Designing a minibinder for a microsporidian translation initiation factor 5A-like protein

The target is a translation initiation factor 5A-like N-terminal domain-containing protein from Microsporidia.

Target sequence: MAISEEEFDSSVNANTLKEKTVIVADADRKDYVRITSVTKVKTGKHGAAKVMISGKNIRTNLKAEMSFSGGSKVYVVIPVKKTYVLVDFDEEEDCIYADPLISTGYTEMETLHCNEIEKDRVKLLLETIKSAGEDAVIQFATVSCPGMVLLEEIAVVGSKRSVPKRARG

Starting binder: ELIITFTFNDKGQVSRVTIELDGQTVIINIDDPAMAAEVLRAAFALFRRYARRQRRRRRRRRRRRGRRRRRRRR

The two are predicted to dock like this:
């Protein structure tokens, strides 16, 4: 899936960046950084304004440092956190079908593409499915940005009564 | 009910296993990746044992109520 500028939530001038904002660090690599500090610097009386940020990559939690010209356009995203109940894993199509876990109303099944998730995490989900058997309910938690799905937790639940209902008649 | 949760660290390795059973919680933190395989194996073994016990309980309940649904699908 190609990610374009139109898929991001907004853009801002670098001068307005603030802590806790999540920015697009590299659209091609799907790198997103949550800002932890912002420093604005001018070099000399006539120097160009510079905005320096420190933050952490959302996927890897590694420290990231970046700088921008003060008037630069920077894309911003709002990461989406969801919890899902696994419906099916299609190894041939390399996708996950899952129902969002919500407190009210009906949900529609969503398709998650494994190429947006780190391979070792998908591998553990597969191992969990195989080990838990058909009677188990598998839940998982994600944080997503365009083209990037971080699988944060996988849960195996031993009771079918914990499964959210897909439709209510 | 039994809930086993796997949580990942920055490197994509399981760094914590949380086991919840009947309101009790055990948290296993995994600092050494070499331990992760053993902890995961034990967690899956625990879950499989629990699931087998629950299936036996459901089969016994259906037999006591006189319903024969279990036999037609084995």
């Amino acid at each position: 899936m190609a990610i374009s500028e139109e898929e991001f939530d907004s853009s801002v001038n670098a001068n307005t960046l603030k802590e806790k904002t999540v920015i697009v660090a590299d659209a091609d690599r799907k790198d997103y950084v949550r800002i932890t500090s912002v420093t604005k610097v001018k070099t000399g009386k006539h120097g160009a304004a510079k905005v320096m940020i420190s933050g952490k990559n959302i996927r890897t939690n590694l420290k990231a440092e970046m700088s921008f010209s003060g008037g630069s356009k920077v894309y911003v995203v709002i990461p989406v956190k969801k919890t899902y109940v696994l419906v099916d894993f299609d190894e041939e199509e390399d996708c996950i079908y899952a129902d969002p876990l919500i407190s009210t109303g009906y949900t529609e099944m969503e398709t998650l593409h494994c190429n947006e998730i780190e391979k070792d995490r998908v591998k553990l989900l597969l191992e969990t499915i195989k080990s838990a058997g058909e009677d188990a309910v598998i839940q998982f938690a994600t944080v997503s940005c365009p083209g990037m799905v971080l699988l944060e937790e996988i849960a195996v639940v031993g009771s079918k009564r914990s499964v959210p209902k897909r439709a209510r008649g | 009910e039994l809930i086993i949760t796997f949580t990942f660290n920055d490197k994509g390795q399981v760094s914590r296993v949380t086991i919840e059973l009947d309101g009790q919680t055990v948290i296993i933190n995994i600092d050494d990746p070499a331990m992760a395989a053993e902890v995961l194996r034990a967690a899956f073994a625990l879950f499989r044992r629990y699931a087998r016990r629950q299936r036996r309980r459901r089969r016994r309940r259906r037999r006591r109520r006189g319903r024969r649904r279990r036999r037609r699908r084995r």

Every structure and binding outcome here comes from computation, not experiment.

1. The binder's Ile3 rests on target Val157, while its Phe47 lies against Ala132, Ala136 and Val156 through Gly158. Is the I3L + F47G variant predicted to bind more tightly than the starting design? No; modelled binding is far weaker, with no reliable placement on the target. Glycine removes a broad nonpolar contact and tends to destabilize helices, making it the likelier cause, though the two substitutions are not separated.

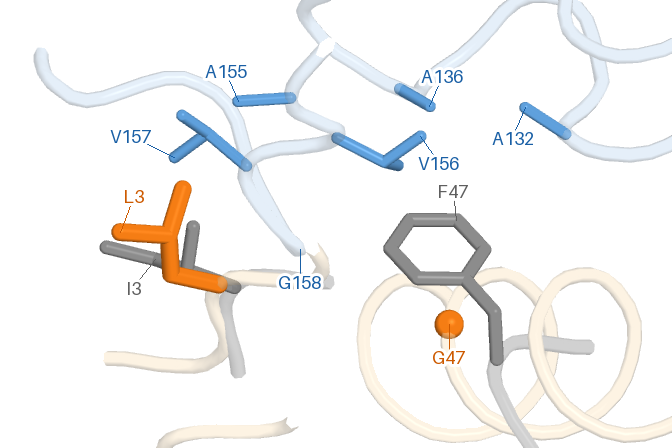
I3L and F47G near target Ala132, Ala136 and Ala155 through Gly158, with old side chains gray, new ones orange and target residues blue. Throughout, dashed lines are the polar contacts of just the one model drawn; some don't hold up in repeat predictions, and the text doesn't count them.

2. Binder Glu1 touches target Ser159 and hydrogen-bonds to Ser162, and binder Ile4 pairs backbones with Val156. Suppose E1Q + I4P were present. Would this be a poorer binder? Yes, a far poorer one is predicted, and its position on the target is uncertain. Proline has no backbone NH to donate, so it probably disrupts the pairing between the two proteins' strands.

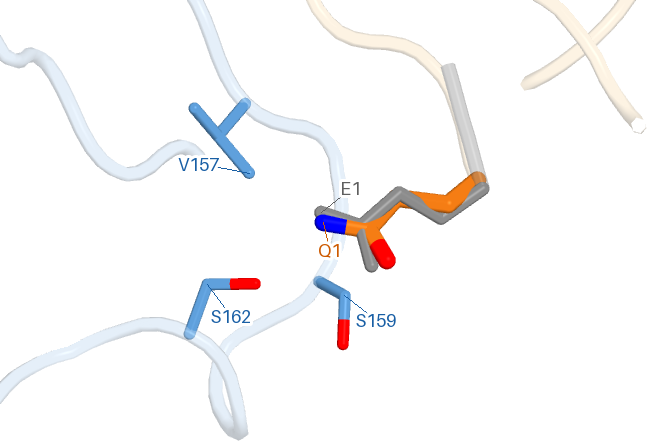
E1Q near target Val157, Ser159 and Ser162, with the variant laid onto the earlier pose.

3. Binder Phe8 sits among target Arg121, Leu124, Leu151, Glu152 and Ile154, and binder Phe47 covers the patch around Val156. Would F8L + F47M make the binder better? Probably, yes, by the prediction, and this design becomes the running best. Leu8 touches fewer residues but adds a backbone hydrogen bond with Glu152, while Met47 meets Thr128, Ser131, Ala132 and Val156. Binder Arg48 gains a hydrogen bond to Ser131, although Arg55 loses its salt bridge to Asp135. More flexible nonpolar side chains may let the binder settle better, but neither substitution can be credited alone.

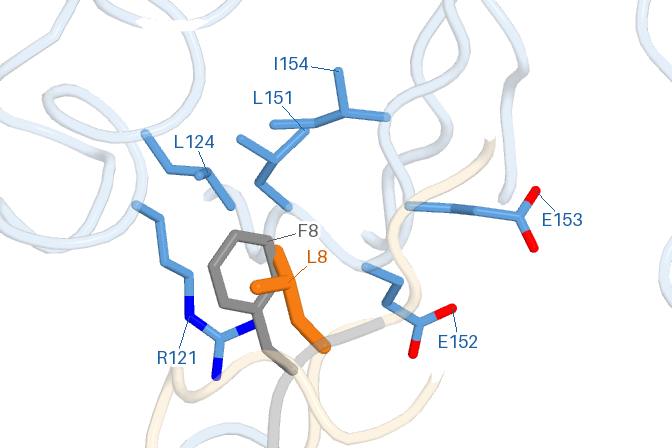
F8L among target Arg121, Leu124 and Leu151 through Ile154.

4. Binder Asp10 hydrogen-bonds to target Asn61, and binder Ala51 only grazes Ser131 through Gly133. Is the D10Y + A51P variant expected to bind more tightly than the running best? No; predicted binding is weaker. Tyr10 lies against Thr60 and Asn61 without the hydrogen bond to Asn61. The binder shifts, and although its backbone now bonds to Arg121 and Ser159, its Met47 leaves Thr128 and Ser131. Proline may distort the helix, but tyrosine could share the blame.

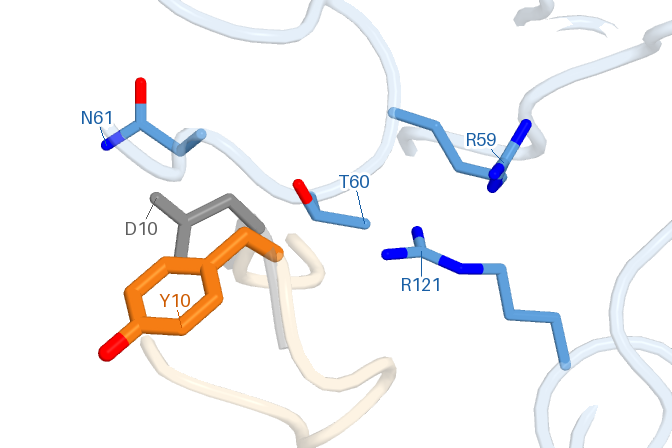
D10Y near target Arg59, Thr60, Asn61 and Arg121.

5. Binder Phe6 meets target Ile154 through both side-chain packing and a backbone hydrogen bond. Suppose F6V were present. Would binding suffer? Yes, it is predicted to be far poorer, and no dependable complex emerges. Valine suits strands well, so the likely problem is that it is too small to fill the space beside Ile154.

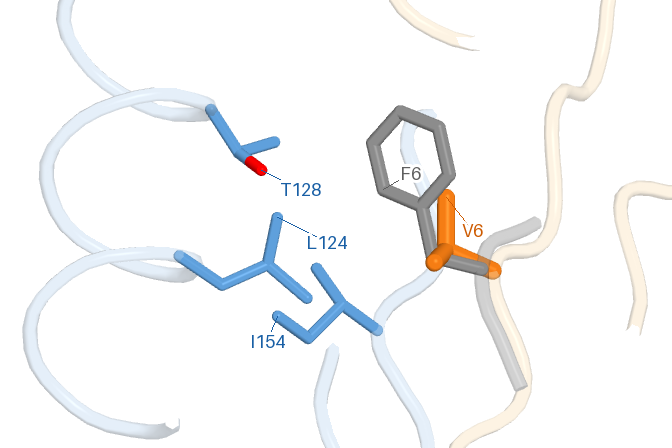
F6V near target Leu124, Thr128 and Ile154.

6. Binder Leu2 pairs its backbone with target Gly158, while binder Ala51 still makes little contact. Would L2E + A51L make the binder better? Probably not; the prediction looks worse. Glu2 keeps the backbone bond, and Leu51 reaches Ala132, Ala136 and Val156. However, binder Phe6 loses its packing on Ile154, and Arg48 its bond to Ser131. Leucine may fill one gap at the expense of the fit elsewhere, though the new charge at position 2 could also matter.

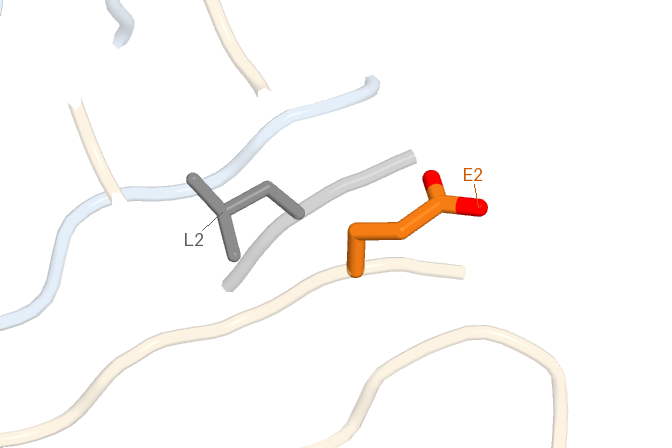
L2E, with no target residue close enough to be drawn.

7. Binder Ala51 lies at the fringe of target Ser131 through Gly133. Is the A51N variant predicted to bind more tightly than the running best? Yes, it is, and it becomes the new running best. Asn51 touches Asp135 and hydrogen-bonds to the backbone of Ser159. The binder shifts, with its Met47 trading Thr128 and Ser131 for Val157 and Gly158. A compact polar side chain seems to suit this spot, offering a hydrogen bond that the side chains of alanine, proline and leucine cannot.

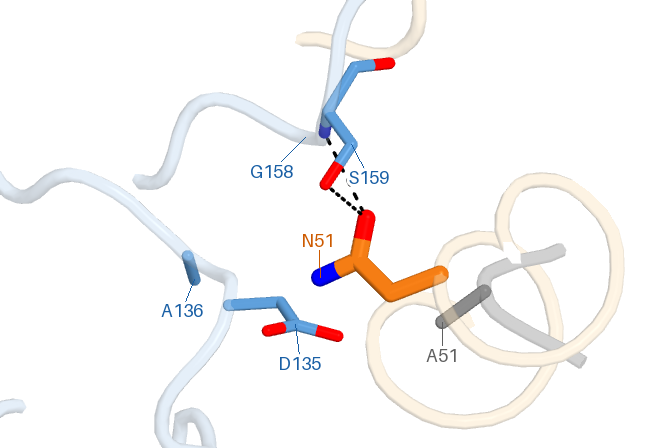
A51N near target Asp135, Ala136, Gly158 and Ser159, with the old binder laid onto the new pose.

8. Binder Phe6 now rests on target Ile154 and Val156, and binder Phe44 on Thr128 and Ser131. Suppose F6L + F44P were present. Would this be a poorer binder? Yes, a much poorer one in the model. Leu6 keeps the backbone bond to Ile154 but loses both packing contacts, and Pro44 touches only Ser131. Losing two rings probably hollows out the interface, and proline may also bend the helix.

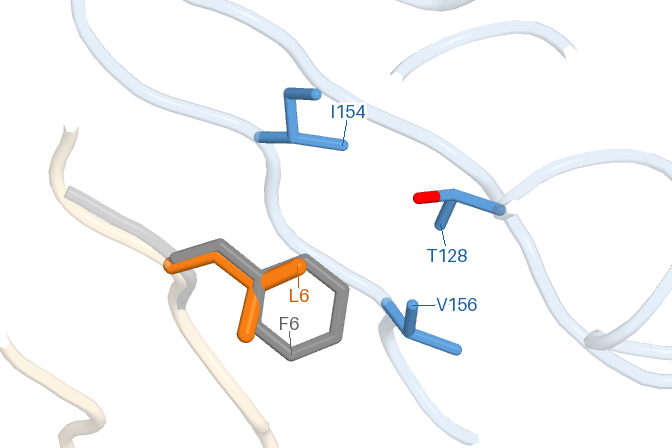
F6L near target Thr128, Ile154 and Val156.

9. Binder Tyr50 lies against target Gly158. Would Y50Q make the binder better? Probably not; the computed result looks far worse. Gln50 finds no lasting contact, and binder Met47 comes away from Val157 and Gly158. New contacts elsewhere do not compensate. Glycine leaves the target's backbone exposed, and a broad ring probably covers it better than a flexible amide does.

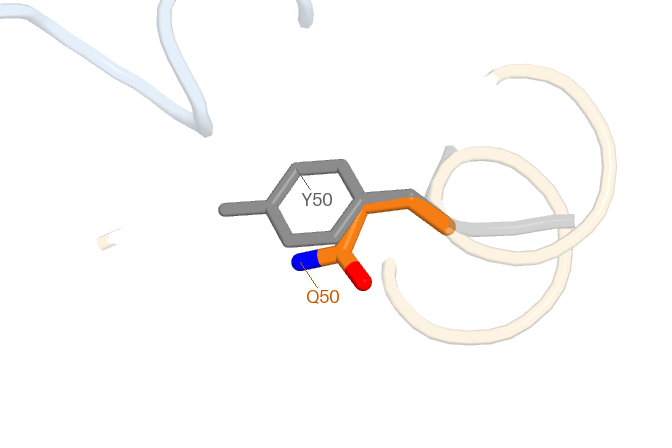
Y50Q, with the old binder laid onto the new pose and no target residue close enough to be drawn.

10. Binder Glu1 now touches target Val157, and binder Phe44 sits on Thr128 and Ser131. Is the E1P + F44Y variant expected to bind more tightly than the running best? Yes, predicted binding is tighter, and both substitutions are carried forward. Pro1 rests on Lys160. Tyr44 retains the ring's contacts, adds Glu127 and hydrogen-bonds to Thr128. Its hydroxyl plausibly suits this partly polar helix face, although Pro1 may contribute too.

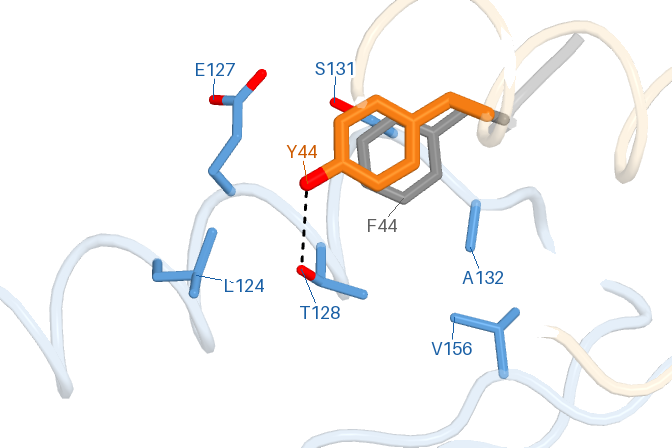
F44Y near target Leu124, Glu127, Thr128, Ser131, Ala132 and Val156.

11. Binder Gln54 touches target Ser159. Suppose Q54I were present. Would this be a poorer binder? No, it is predicted to be about as good as before, so Gln54 stays. Ile54 keeps the contact and adds Arg161, but a nonpolar side chain probably gains little against this polar loop.

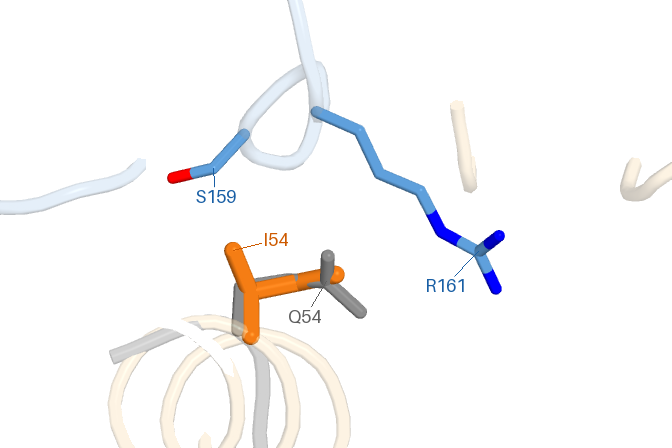
Q54I near target Ser159 and Arg161.

12. Binder Leu2 pairs with the backbone of target Gly158, while binder Tyr50 covers Gly158 and now bonds to the backbone of Ser159. Would L2Q + Y50H make the binder better? Probably not; the prediction looks far worse. Gln2 preserves the pairing, but His50 has no stable contact. Binder Met47 again loses Val157 and Gly158, and Phe6 loses Val156. The resemblance to Y50Q suggests that histidine cannot replace tyrosine's larger ring, though a cost from L2Q is not excluded.

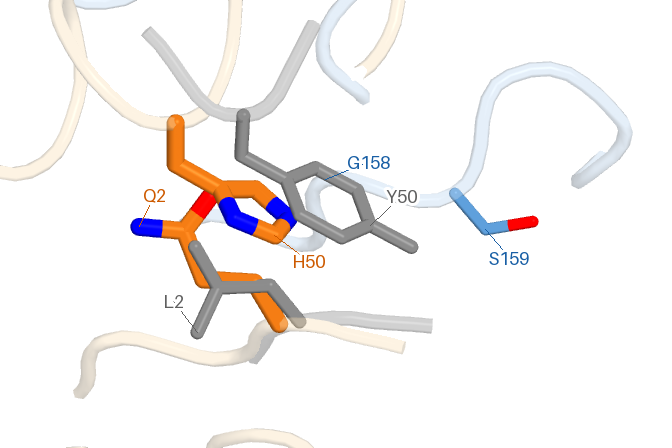
L2Q and Y50H, with target Gly158 and Ser159.

13. Binder Arg61 scarcely reaches target Ser162. Is the R61V variant predicted to bind more tightly than the running best? No, modelled binding is essentially unchanged, and Arg61 stays. Val61 is just as marginal, so this position probably lies beyond the useful interface.

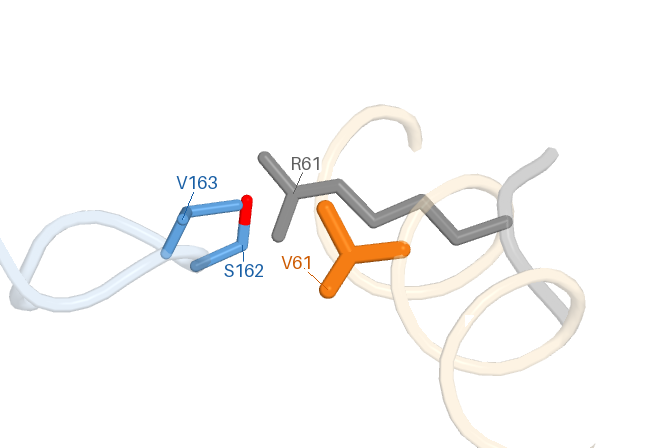
R61V near target Ser162 and Val163.

14. Binder Asp10 hydrogen-bonds to target Asn61 and, through its backbone, to Arg121, while binder Leu40 just brushes Leu124. Suppose D10G + L40I were present. Would binding suffer? No, it is expected to be about the same, and the running best stands. Gly10 gives up those bonds, Ile40 remains peripheral, and binder Arg58 gains a bond to the backbone of Lys160. Asp10's bonds may be worth little, or their loss may be offset.

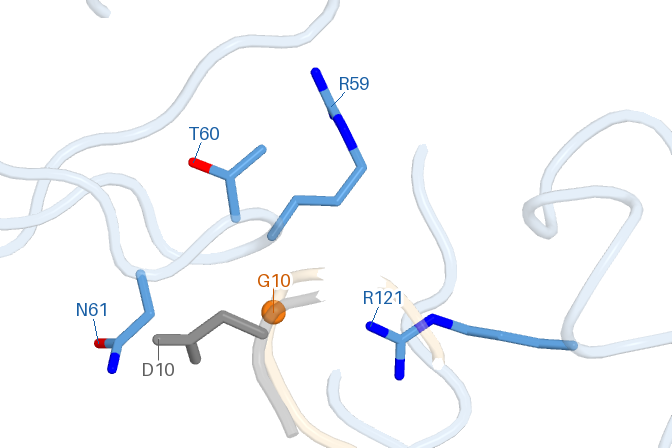
D10G near target Arg59, Thr60, Asn61 and Arg121.

15. Binder Ile3 rests on target Val157. Would I3R make the binder better? Probably not; it looks unchanged in the prediction, so Ile3 remains. Arg3 still lies on Val157, presumably using its long carbon chain, and adds a hydrogen bond to Gln139. Binder Tyr50 meanwhile loses its bond to Ser159, so gain and loss may cancel.

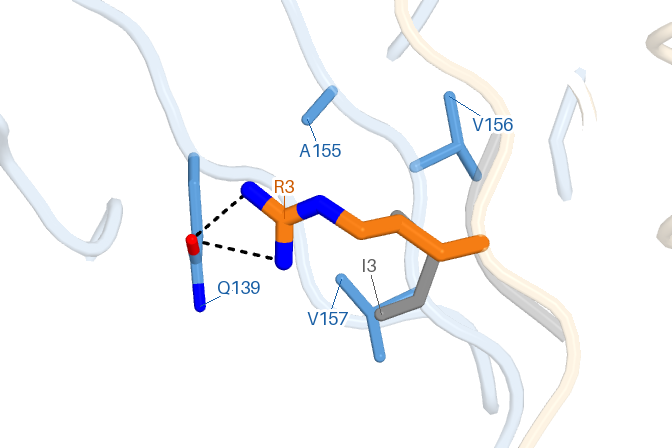
I3R near target Gln139 and Ala155 through Val157.

16. Binder Pro1 touches target Lys160, and binder Leu8 sits among Arg121, Leu124, Leu151 and Glu152, pairing backbones with the last. Is the P1E + L8F variant, which restores two starting residues, predicted to bind more tightly than the running best? No; computed binding is far weaker. Glu1 still touches Lys160, and Phe8 adds Ile154, but the backbone bond to Glu152 disappears. Binder Thr7 also leaves Glu153, and Val14 leaves Leu124. The ring may push this end of the strand away, though the substitutions' effects cannot be separated.

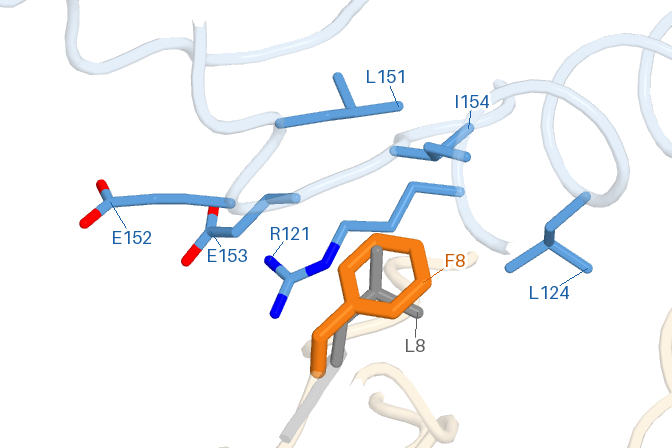
L8F among target Arg121, Leu124 and Leu151 through Ile154.

17. Binder Gly12 hardly touches target Arg121, while binder Met47 covers Ala136 and Val156 through Gly158. Suppose G12E + M47Q were present. Would this be a poorer binder? Yes, a far poorer one is predicted, with no trustworthy placement. Glutamine is close to methionine in size but puts a polar amide on a nonpolar patch. Replacing Gly12 may also strain the binder's loop, so either could be responsible.

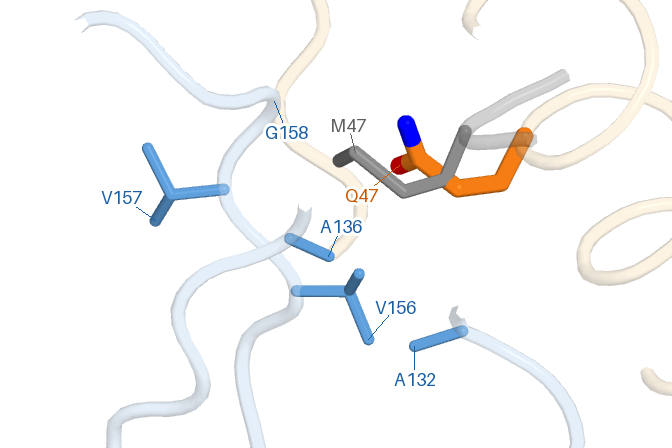
M47Q near target Ala132, Ala136 and Val156 through Gly158.

The best design overall is the tenth, carrying E1P + F8L + F44Y + F47M + A51N. It is predicted to bind far better than the starting design, with a confidently modelled interface.

Final binder: PLIITFTLNDKGQVSRVTIELDGQTVIINIDDPAMAAEVLRAAYALMRRYNRRQRRRRRRRRRRRGRRRRRRRR

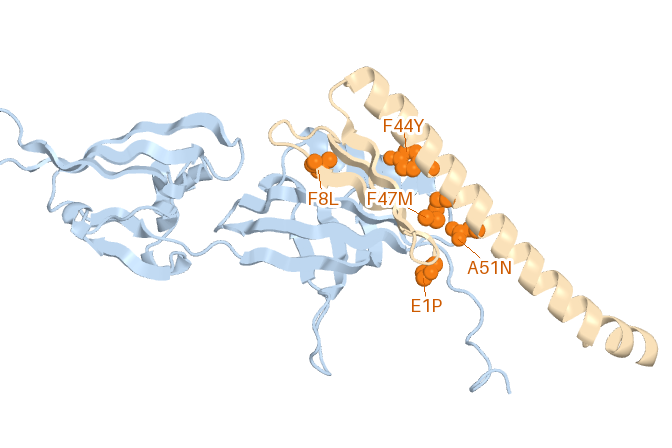
The final complex, with the target pale blue, the binder pale orange and side chains that differ from the start as orange spheres.

For this target, the predictions favor a binder strand whose positions 2, 4, 6 and 8 pair backbones with target Gly158, Val156, Ile154 and Glu152. Position 6 appears to need a large nonpolar side chain such as phenylalanine, while leucine at position 8 goes with intact pairing. On the binder's helix, they favor tyrosine at 44 against target Thr128, nonpolar methionine at 47 over Val156, tyrosine at 50 over Gly158, and asparagine at 51 bonding to Ser159.

Binder positions 3, 10, 40, 54 and 61 seem more tolerant. The predictions argue against shrinking Phe6 or replacing Tyr50 and, less certainly because those substitutions came in pairs, against glycine or glutamine at 47, polar residues at 2, and proline within the paired strand or the helix.